# Side-chain preferences of a nanobody directed at a tRNA-binding domain-containing protein

The starting design was a 115-residue nanobody that sat against its target, a tRNA-binding domain-containing protein, mainly through CDR2 and the adjoining framework.

Target sequence: MIFAYNKAHVGDTLMVIIADDKGTENSVIRKGNVAQVKDESGQIVAWNFFHLSDHLVIEGNGQVEVTKEQLAELNRLIKEAGFTETLVEDNEPKIVVGYVKTCVPHPDSDHLSITETQVSDSETLQIVCGAPNIEAGQKVVVAKPGAMMPDGMMIWPGTLRGVESFGMICSAKELQLPNAPEKKGILVLPADAVIGEDFLKTRSV

Starting nanobody: QLQLVESGGGLVQAGGSMRLSCAASRNIVDYSMGWHRQAPGKQRELVAKINRFIADYADSVKGRFTISRDNTKNTVYLQMNSLKVEDTAVYYCAARNLHEDETYWGQGTQVTVSS

The predicted pose of the binder on its target:
Amino acid sequence: MIFAYNKAHVGDTLMVIIADDKGTENSVIRKGNVAQVKDESGQIVAWNFFHLSDHLVIEGNGQVEVTKEQLAELNRLIKEAGFTETLVEDNEPKIVVGYVKTCVPHPDSDHLSITETQVSDSETLQIVCGAPNIEAGQKVVVAKPGAMMPDGMMIWPGTLRGVESFGMICSAKELQLPNAPEKKGILVLPADAVIGEDFLKTRSV
Amino acid sequence: QLQLVESGGGLVQAGGSMRLSCAASRNIVDYSMGWHRQAPGKQRELVAKINRFIADYADSVKGRFTISRDNTKNTVYLQMNSLKVEDTAVYYCAARNLHEDETYWGQGTQVTVSS
């Protein structure tokens, strides 16, 4: 679950992004200043809170952090508008240190690789990667499904030449790190990087 | 096809302000919108861009220019403050959908900054 707010550039609307709409036609139910967005299956994929500055003070130019108290206020607004759903606190990091366990050539590409990349003690993701320097045994930065990249791109499961991919292995340029190399390639971390750690919060420059 | 029409250009003294507008012929919510400029004898360069969530700027205009969007009016704005002679150019509105490789361009509006 990602919160996005950008009053100065986009408008006074807090956007809550819950799930991928998979390019399907969405249905929107608006009650006053609260809008619920569902996909064709009836899954809630987003919420919009209009005129947010009347209720909360949030600063941001993209992705924002929401406190427990602010989340409680959002849930009050949902209920006051007449919806029955509740936003549940989600502290799971979406941009994390990963470990490339296996890396094999993609059958239908000269430059894609299929990886099994560990992102926690209990979770391994299949990720298709086009970087020339990808190989098994690397510590890397993984944007998991539901991550927002620094440029505002959302990461969702997809298909690359017939093979499913459940995330992205990031370059220094995509992460907007200082002194990012001009040469194409993923960011390779030191071997002592801890799998599953929040890269953006624990990063030392 | 998406049509883009720029307005608000003209002559302004250095240190002045100007606001450009870009009206789109249809809904722009899912578009990455941008302002580009081309000075005489130079290549077209990105000035600012904005998607649903994030605005971003060229280093030369940070702190002076502000891009914004009003999706209810299908319009994107460029507020230009503290204008310099070097900002003199034709300013173009651009739009790009993530599902298409095409970039849609407006006709451009002239901005001239006099010393």
């Amino acid at each position: 679950m990602i919160f996005a707010y950008n009053k100065a550039h986009v408008g006074d609307t807090l956007m809550v992004i819950i799930a991928d709409d998979k390019g399907t036609e969405n249905s929107v139910i608006r009650k006053g200043n609260v809008a619920q967005v569902k996909d064709e299956s009836g899954q809630i994929v987003a919420w919009n809170f209009f005129h947010l500055s009347d209720h909360l003070v949030i600063e941001g130019n993209g992705q924002v952090e929401v406190t427990k108290e602010q989340l409680a206020e959002l849930n009050r607004l949902i209920k006051e508008a007449g919806f029955t759903e509740t936003l549940v606190e989600d502290n799971e990091p979406k941009i994390v240190v990963g470990y490339v366990k296996t890396c094999v050539p993609h059958p239908d590409s000269d430059h894609l690789s299929i990886t099994e990349t560990q992102v926690s003690d209990s979770e391994t993701l299949q990720i298709v990667c086009g970087a020339p320097n990808i190989e098994a045994g690397q510590k890397v930065v993984v944007a998991k499904p539901g991550a927002m990249m620094p440029d505002g791109m959302m990461i969702w499961p997809g298909t690359l030449r017939g093979v499913e991919s459940f995330g992205m292995i990031c370059s220094a340029k995509e992460l907007q790190l200082p002194n990012a190399p001009e040469k194409k390639g993923i960011l390779v971390l030191p071997a002592d990087a801890v799998i599953g750690e929040d890269f953006l919060k624990t990063r030392s420059v | 096809q998406l049509q883009l029409v720029e307005s608000g250009g003209g002559l302004v003294q250095a240190g002045g302000s100007m606001r450009l507008s870009c009206a789109a012929s249809r809904n722009i919510v899912d578009y990455s919108m941008g302002w580009h400029r081309q000075a005489p004898g130079k290549q077209r360069e990105l000035v600012a861009k904005i998607n649903r969530f994030i605005a971003d700027y060229a280093d030369s205009v940070k702190g002076r220019f502000t891009i914004s969007r009003d999706n209810t009016k299908n319009t994107v704005y460029l507020q230009m403050n503290s204008l310099k002679v070097e900002d003199t150019a034709v300013y173009y509105c651009a739009a790009r959908n993530l599902h298409e490789d095409e970039t849609y361009w407006g006709q451009g509006t002239q901005v001239t900054v006099s010393s």

Residues are numbered sequentially along each chain, not by an antibody scheme. All structures and effects described here were computed, and none was measured experimentally.

Nanobody F53 lay against a hydrophobic patch formed by target strand residues A4, M15, I17 and M148, and its backbone hydrogen-bonded to target N6. Its neighbour I54 rested on target loop residues G62, D151 and G152, while nanobody N51 bonded to the backbone of D151. Nanobody I50, A55, Y57, S68 and R69 gathered around another target loop residue, H9. Each candidate was compared with the template, the best design at that point.

## 1. A55→T

The change A55→T in CDR2 was predicted to diminish binding. Alanine had rested against target H9, whereas the threonine candidate could not be placed with confidence. A branched side chain may have been too wide for this site.

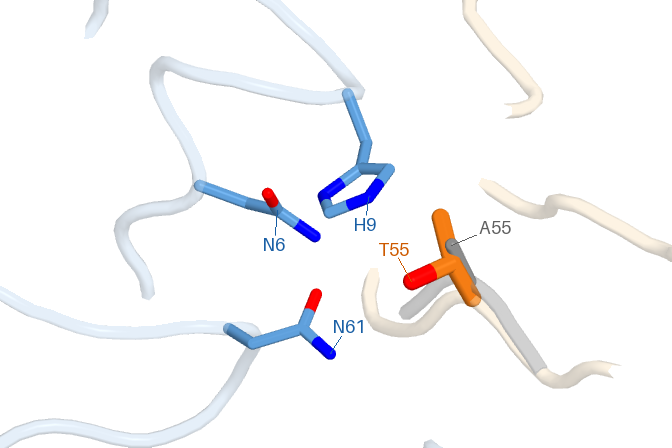
A55→T laid onto the earlier pose, with the old side chain in gray, the new one in orange and target N6, H9 and N61 in blue. Here and below, any dashes link polar atoms that lie close in one sampled model; the discussion ignores those that don't recur across predictions.

## 2. F53→L

For F53→L, the predicted effect was negative. Phenylalanine had covered target A4, M15, I17 and M148, and no reliable arrangement emerged with leucine. Although also hydrophobic, leucine probably could not replace the broad face of the ring.

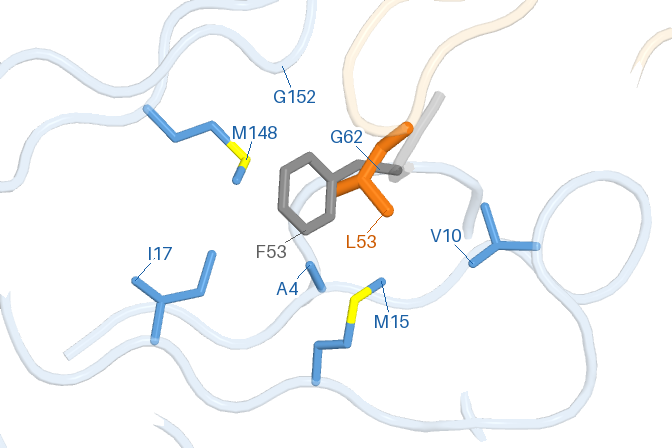
F53→L among target residues including A4, M15, I17 and M148.

## 3. Y57→H

Y57→H, also in CDR2, was predicted to boost binding and entered the template. Tyrosine had both hydrogen-bonded to target H9 and leaned against it, while the smaller histidine only grazed it. The contacts therefore did not explain the gain.

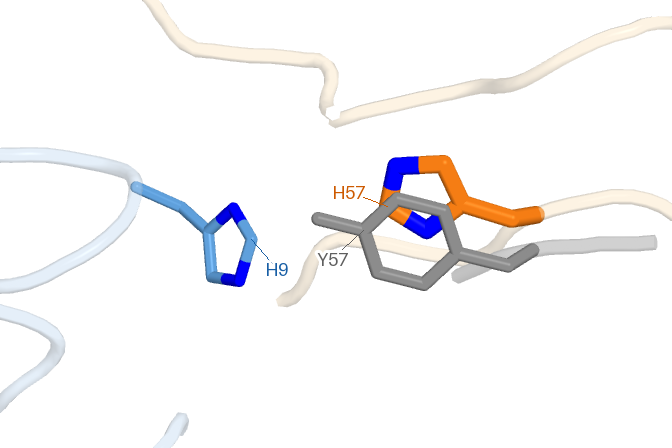
Y57→H beside target H9.

## 4. H99→R

The CDR3 change H99→R had a negative predicted effect. In the template, histidine touched target G23, but the longer, positively charged arginine left the complex without a dependable model. Whether size or charge was responsible remained unclear.

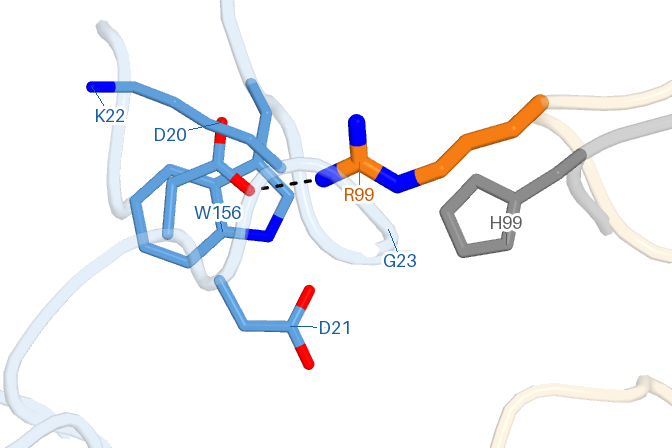
H99→R with target D20, D21, K22, G23 and W156.

## 5. I54→V

I54→V was predicted to boost binding greatly, and the candidate became the template. Isoleucine had contacted target G62, D151 and G152. Valine kept D151 and G152 and met N61 in place of G62, while nanobody F53 gained a backbone-to-backbone hydrogen bond with target G62. Valine retains the branching of isoleucine but is shorter by a carbon, which may have let the main chains approach closely enough to bond.

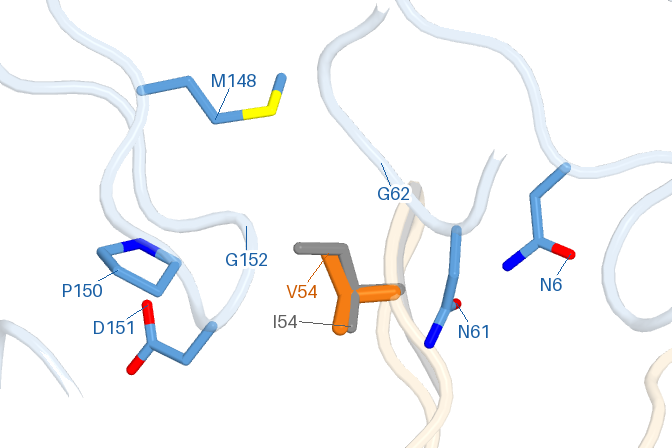
I54→V among target residues including N61, G62, D151 and G152.

## 6. I50→L and N51→L

Together, I50→L and N51→L were predicted to diminish binding. Position 50 still touched target H9 and V10. Leucine at 51 lay against target D151, G152 and M153, but its nonpolar side chain could not reproduce the hydrogen bond from asparagine to the D151 backbone.

Nearby, nanobody R52 picked up target M154, and F53 exchanged target I17 and M148 for Y5 and N6. The lost bond and the altered seating of the ring were both plausible costs, although neither change was tested alone.

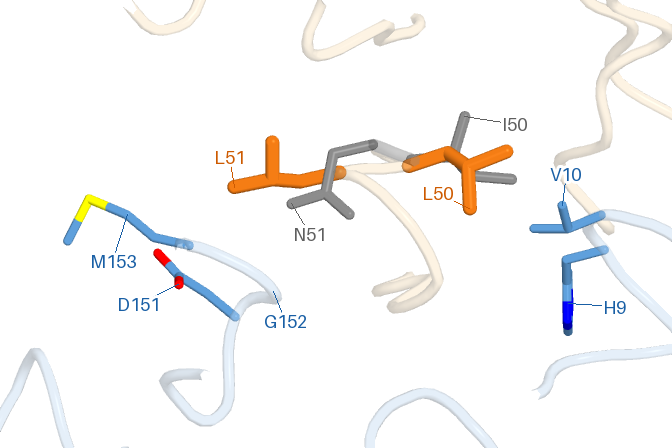
I50→L and N51→L with target H9, V10, D151, G152 and M153.

## 7. D56→M

The predicted effect of D56→M in CDR2 was positive, and the change was carried forward. Aspartate had made only a glancing contact with target Q176, whereas methionine settled against target D151. The gain may have come from this added packing, from removing a negative charge near an acidic target residue, or from both.

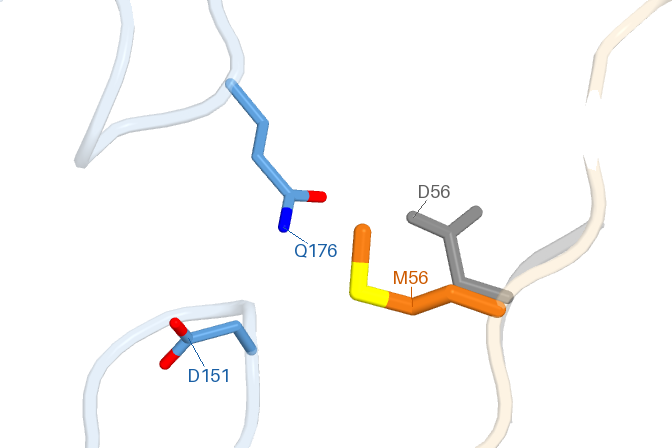
D56→M with target D151 and Q176.

## 8. F53→L

Repeated on the current template, F53→L was predicted to diminish binding sharply. Leucine retained target A4 and M15 and the backbone bond to N6, but lost I17, M148 and the backbone bond to G62. Nanobody I50 also parted from target V10. The smaller side chain thus covered only part of the hydrophobic patch, supporting the reading of candidate 2.

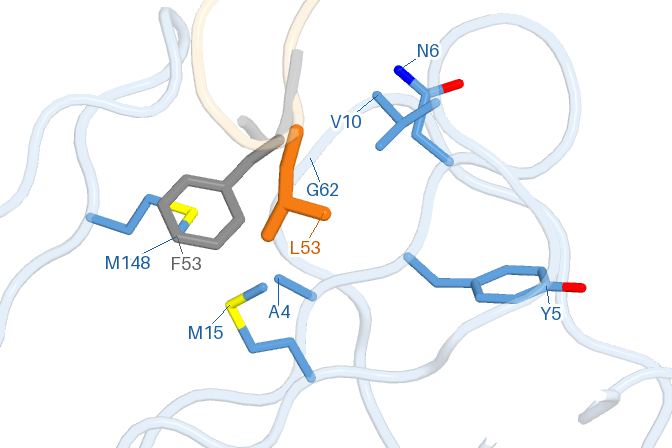
F53→L with target residues including A4, N6, M15, G62 and M148.

## 9. V54→L

V54→L had a strongly negative predicted effect. Valine had fitted against target N61, D151 and G152, and the leucine candidate found no trustworthy placement. Since isoleucine had also fared worse than valine, the space between these target loops appeared to suit a compact side chain.

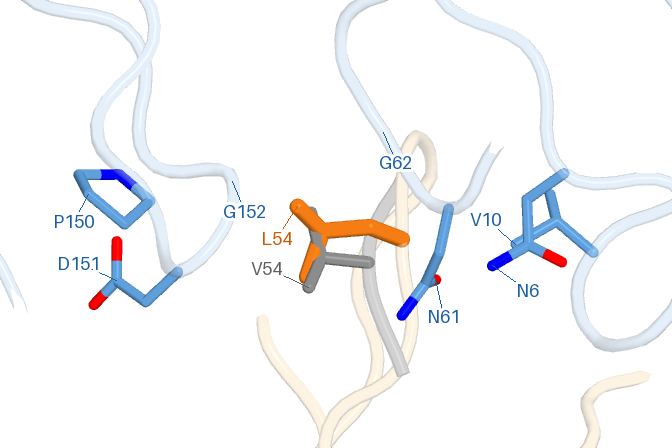
V54→L with target residues including N61, G62, D151 and G152.

## 10. I50→V and F53→Y

The pair I50→V and F53→Y was predicted to boost binding, and both joined the template. Valine only brushed target H9 and V10, against which isoleucine had packed. Tyrosine preserved the contacts with target A4, M15, I17 and M148 and the backbone bonds to N6 and G62. The patch evidently accommodated a ring bearing a hydroxyl, but no new contact accounted for the gain, and neither change could be credited separately.

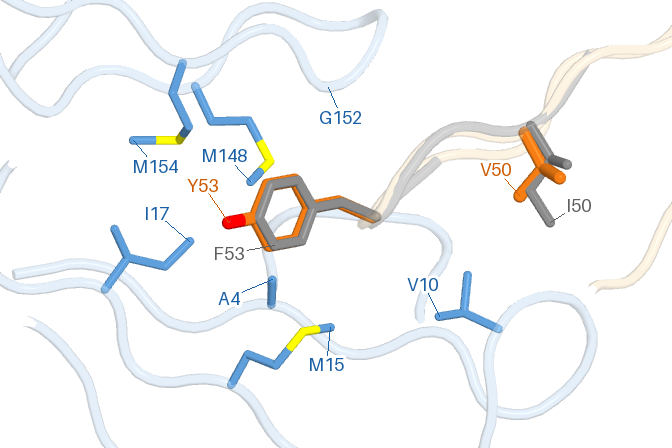
I50→V and F53→Y with target residues including A4, V10, M15, I17 and M148.

## 11. A55→V and H99→A

Combining A55→V with H99→A was predicted to diminish binding severely. In the template, A55 touched target H9 and bonded through its backbone to target N61, while nanobody H99 no longer had a consistent partner. The candidate gave no credible complex. Crowding at position 55 seemed the likelier cause, given the earlier threonine result, but the paired changes left this unproven.

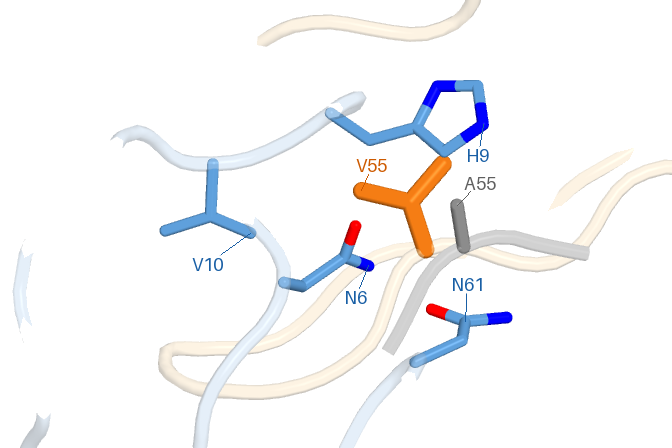
A55→V with target N6, H9, V10 and N61.

## 12. R52→V and Y53→L

For R52→V with Y53→L, the predicted effect was strongly negative. Arginine had only skimmed target V10 and M15, whereas tyrosine had spanned the hydrophobic patch, and the position of the altered nanobody was uncertain. Loss of the ring would fit both earlier results with leucine at 53, though a cost from position 52 could not be excluded.

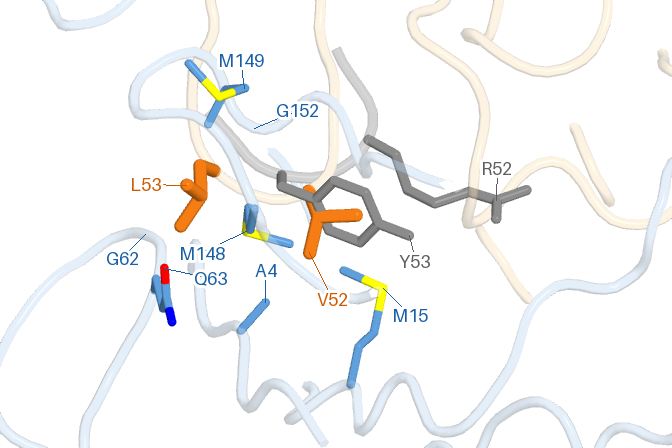
R52→V and Y53→L with target residues including A4, M15, G62 and M148.

## 13. V50→W

V50→W was predicted to diminish binding markedly. Valine had made light contact with target H9 and V10, and tryptophan yielded no convincing arrangement. Its bulky double ring probably did not fit, suggesting that light contact need not mean there is room to spare.

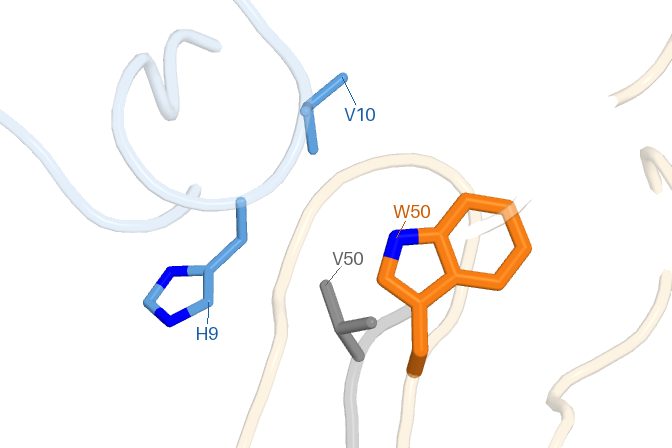
V50→W beside target H9 and V10.

## 14. Y53→R

With Y53→R, the predicted effect was large and negative. Tyrosine had lain across target A4, M15, I17 and M148, but the arginine candidate could not be reliably positioned. A flexible, charged side chain was presumably a poor match for this nonpolar surface, which offered little to compensate for burying a charge.

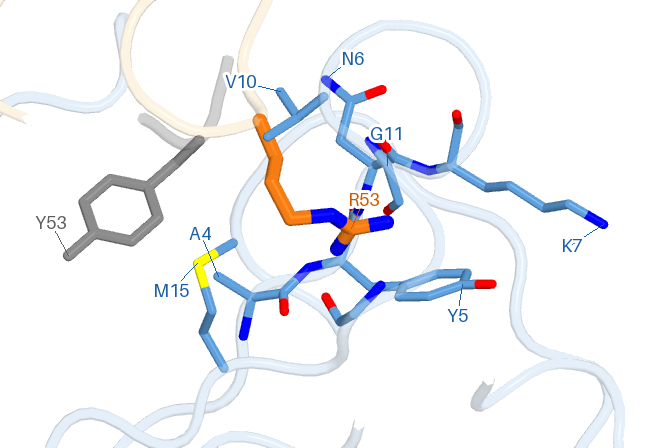
Y53→R laid onto the earlier pose, with target residues including A4, N6, V10 and M15.

## 15. A55→N

A55→N was predicted to diminish binding. Asparagine kept the contact with target H9 and the backbone bond to N61, and added hydrogen bonds to target N6 and N61. However, nanobody M56 lost its contact with target D151. The larger residue may have disturbed the seating of the loop by more than its new bonds repaid, in keeping with the threonine and valine candidates.

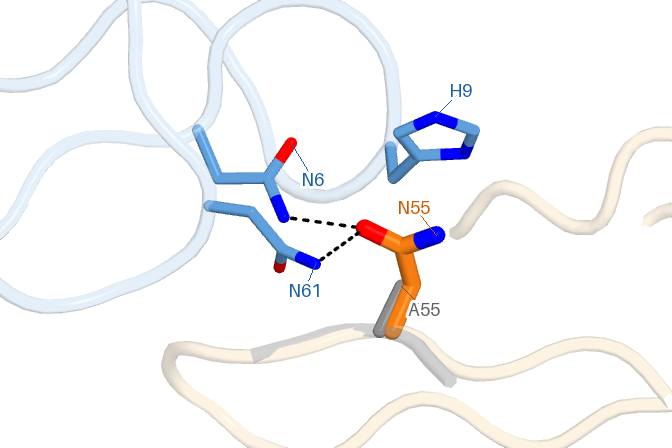
A55→N with target N6, H9 and N61.

## The final design and the preferences of the target

Candidate 10 ranked highest in the series. It carried I50→V, F53→Y, I54→V, D56→M and Y57→H, had a confidently modelled interface, and was predicted to bind far better than the starting design.

Final nanobody: QLQLVESGGGLVQAGGSMRLSCAASRNIVDYSMGWHRQAPGKQRELVAKVNRYVAMHADSVKGRFTISRDNTKNTVYLQMNSLKVEDTAVYYCAARNLHEDETYWGQGTQVTVSS

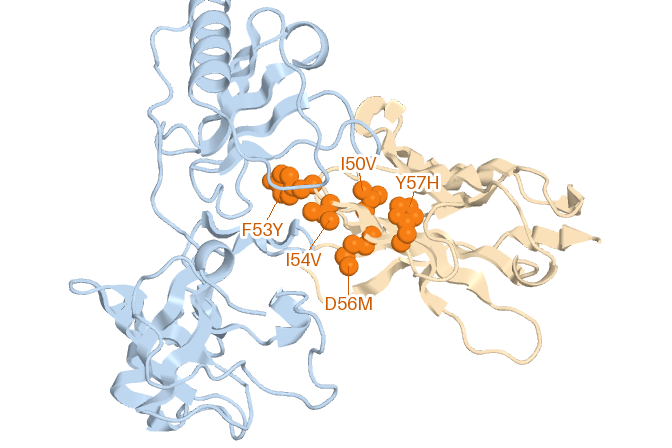
The final complex, with the target in pale blue, the nanobody in pale orange and side chains that differ from the start as orange spheres.

The predictions favored an interface carried by CDR2. At its centre was an aromatic ring at position 53, tyrosine or phenylalanine, spanning target A4, M15, I17 and M148. Beside it, they favored compact valine at 54 and alanine at 55, a combination that accompanied backbone bonds to target N6, N61 and G62. Methionine was preferred to aspartate at 56, next to target D151, and asparagine at 51 supplied a hydrogen bond to that residue's backbone. Nanobody framework residues I67, S68 and R69 engaged target H9, although they were never varied. Histidine was preferred to tyrosine at 57 for reasons the contacts did not reveal, and valine or isoleucine served at 50.

The predictions disfavored leucine or arginine at 53, side chains larger than valine at 54 or alanine at 55, tryptophan at 50, paired leucines at 50 and 51, and arginine at 99. Overall, they favored a broad ring on the target's hydrophobic patch, followed by residues small enough to let the CDR2 backbone lie close against the target's loops.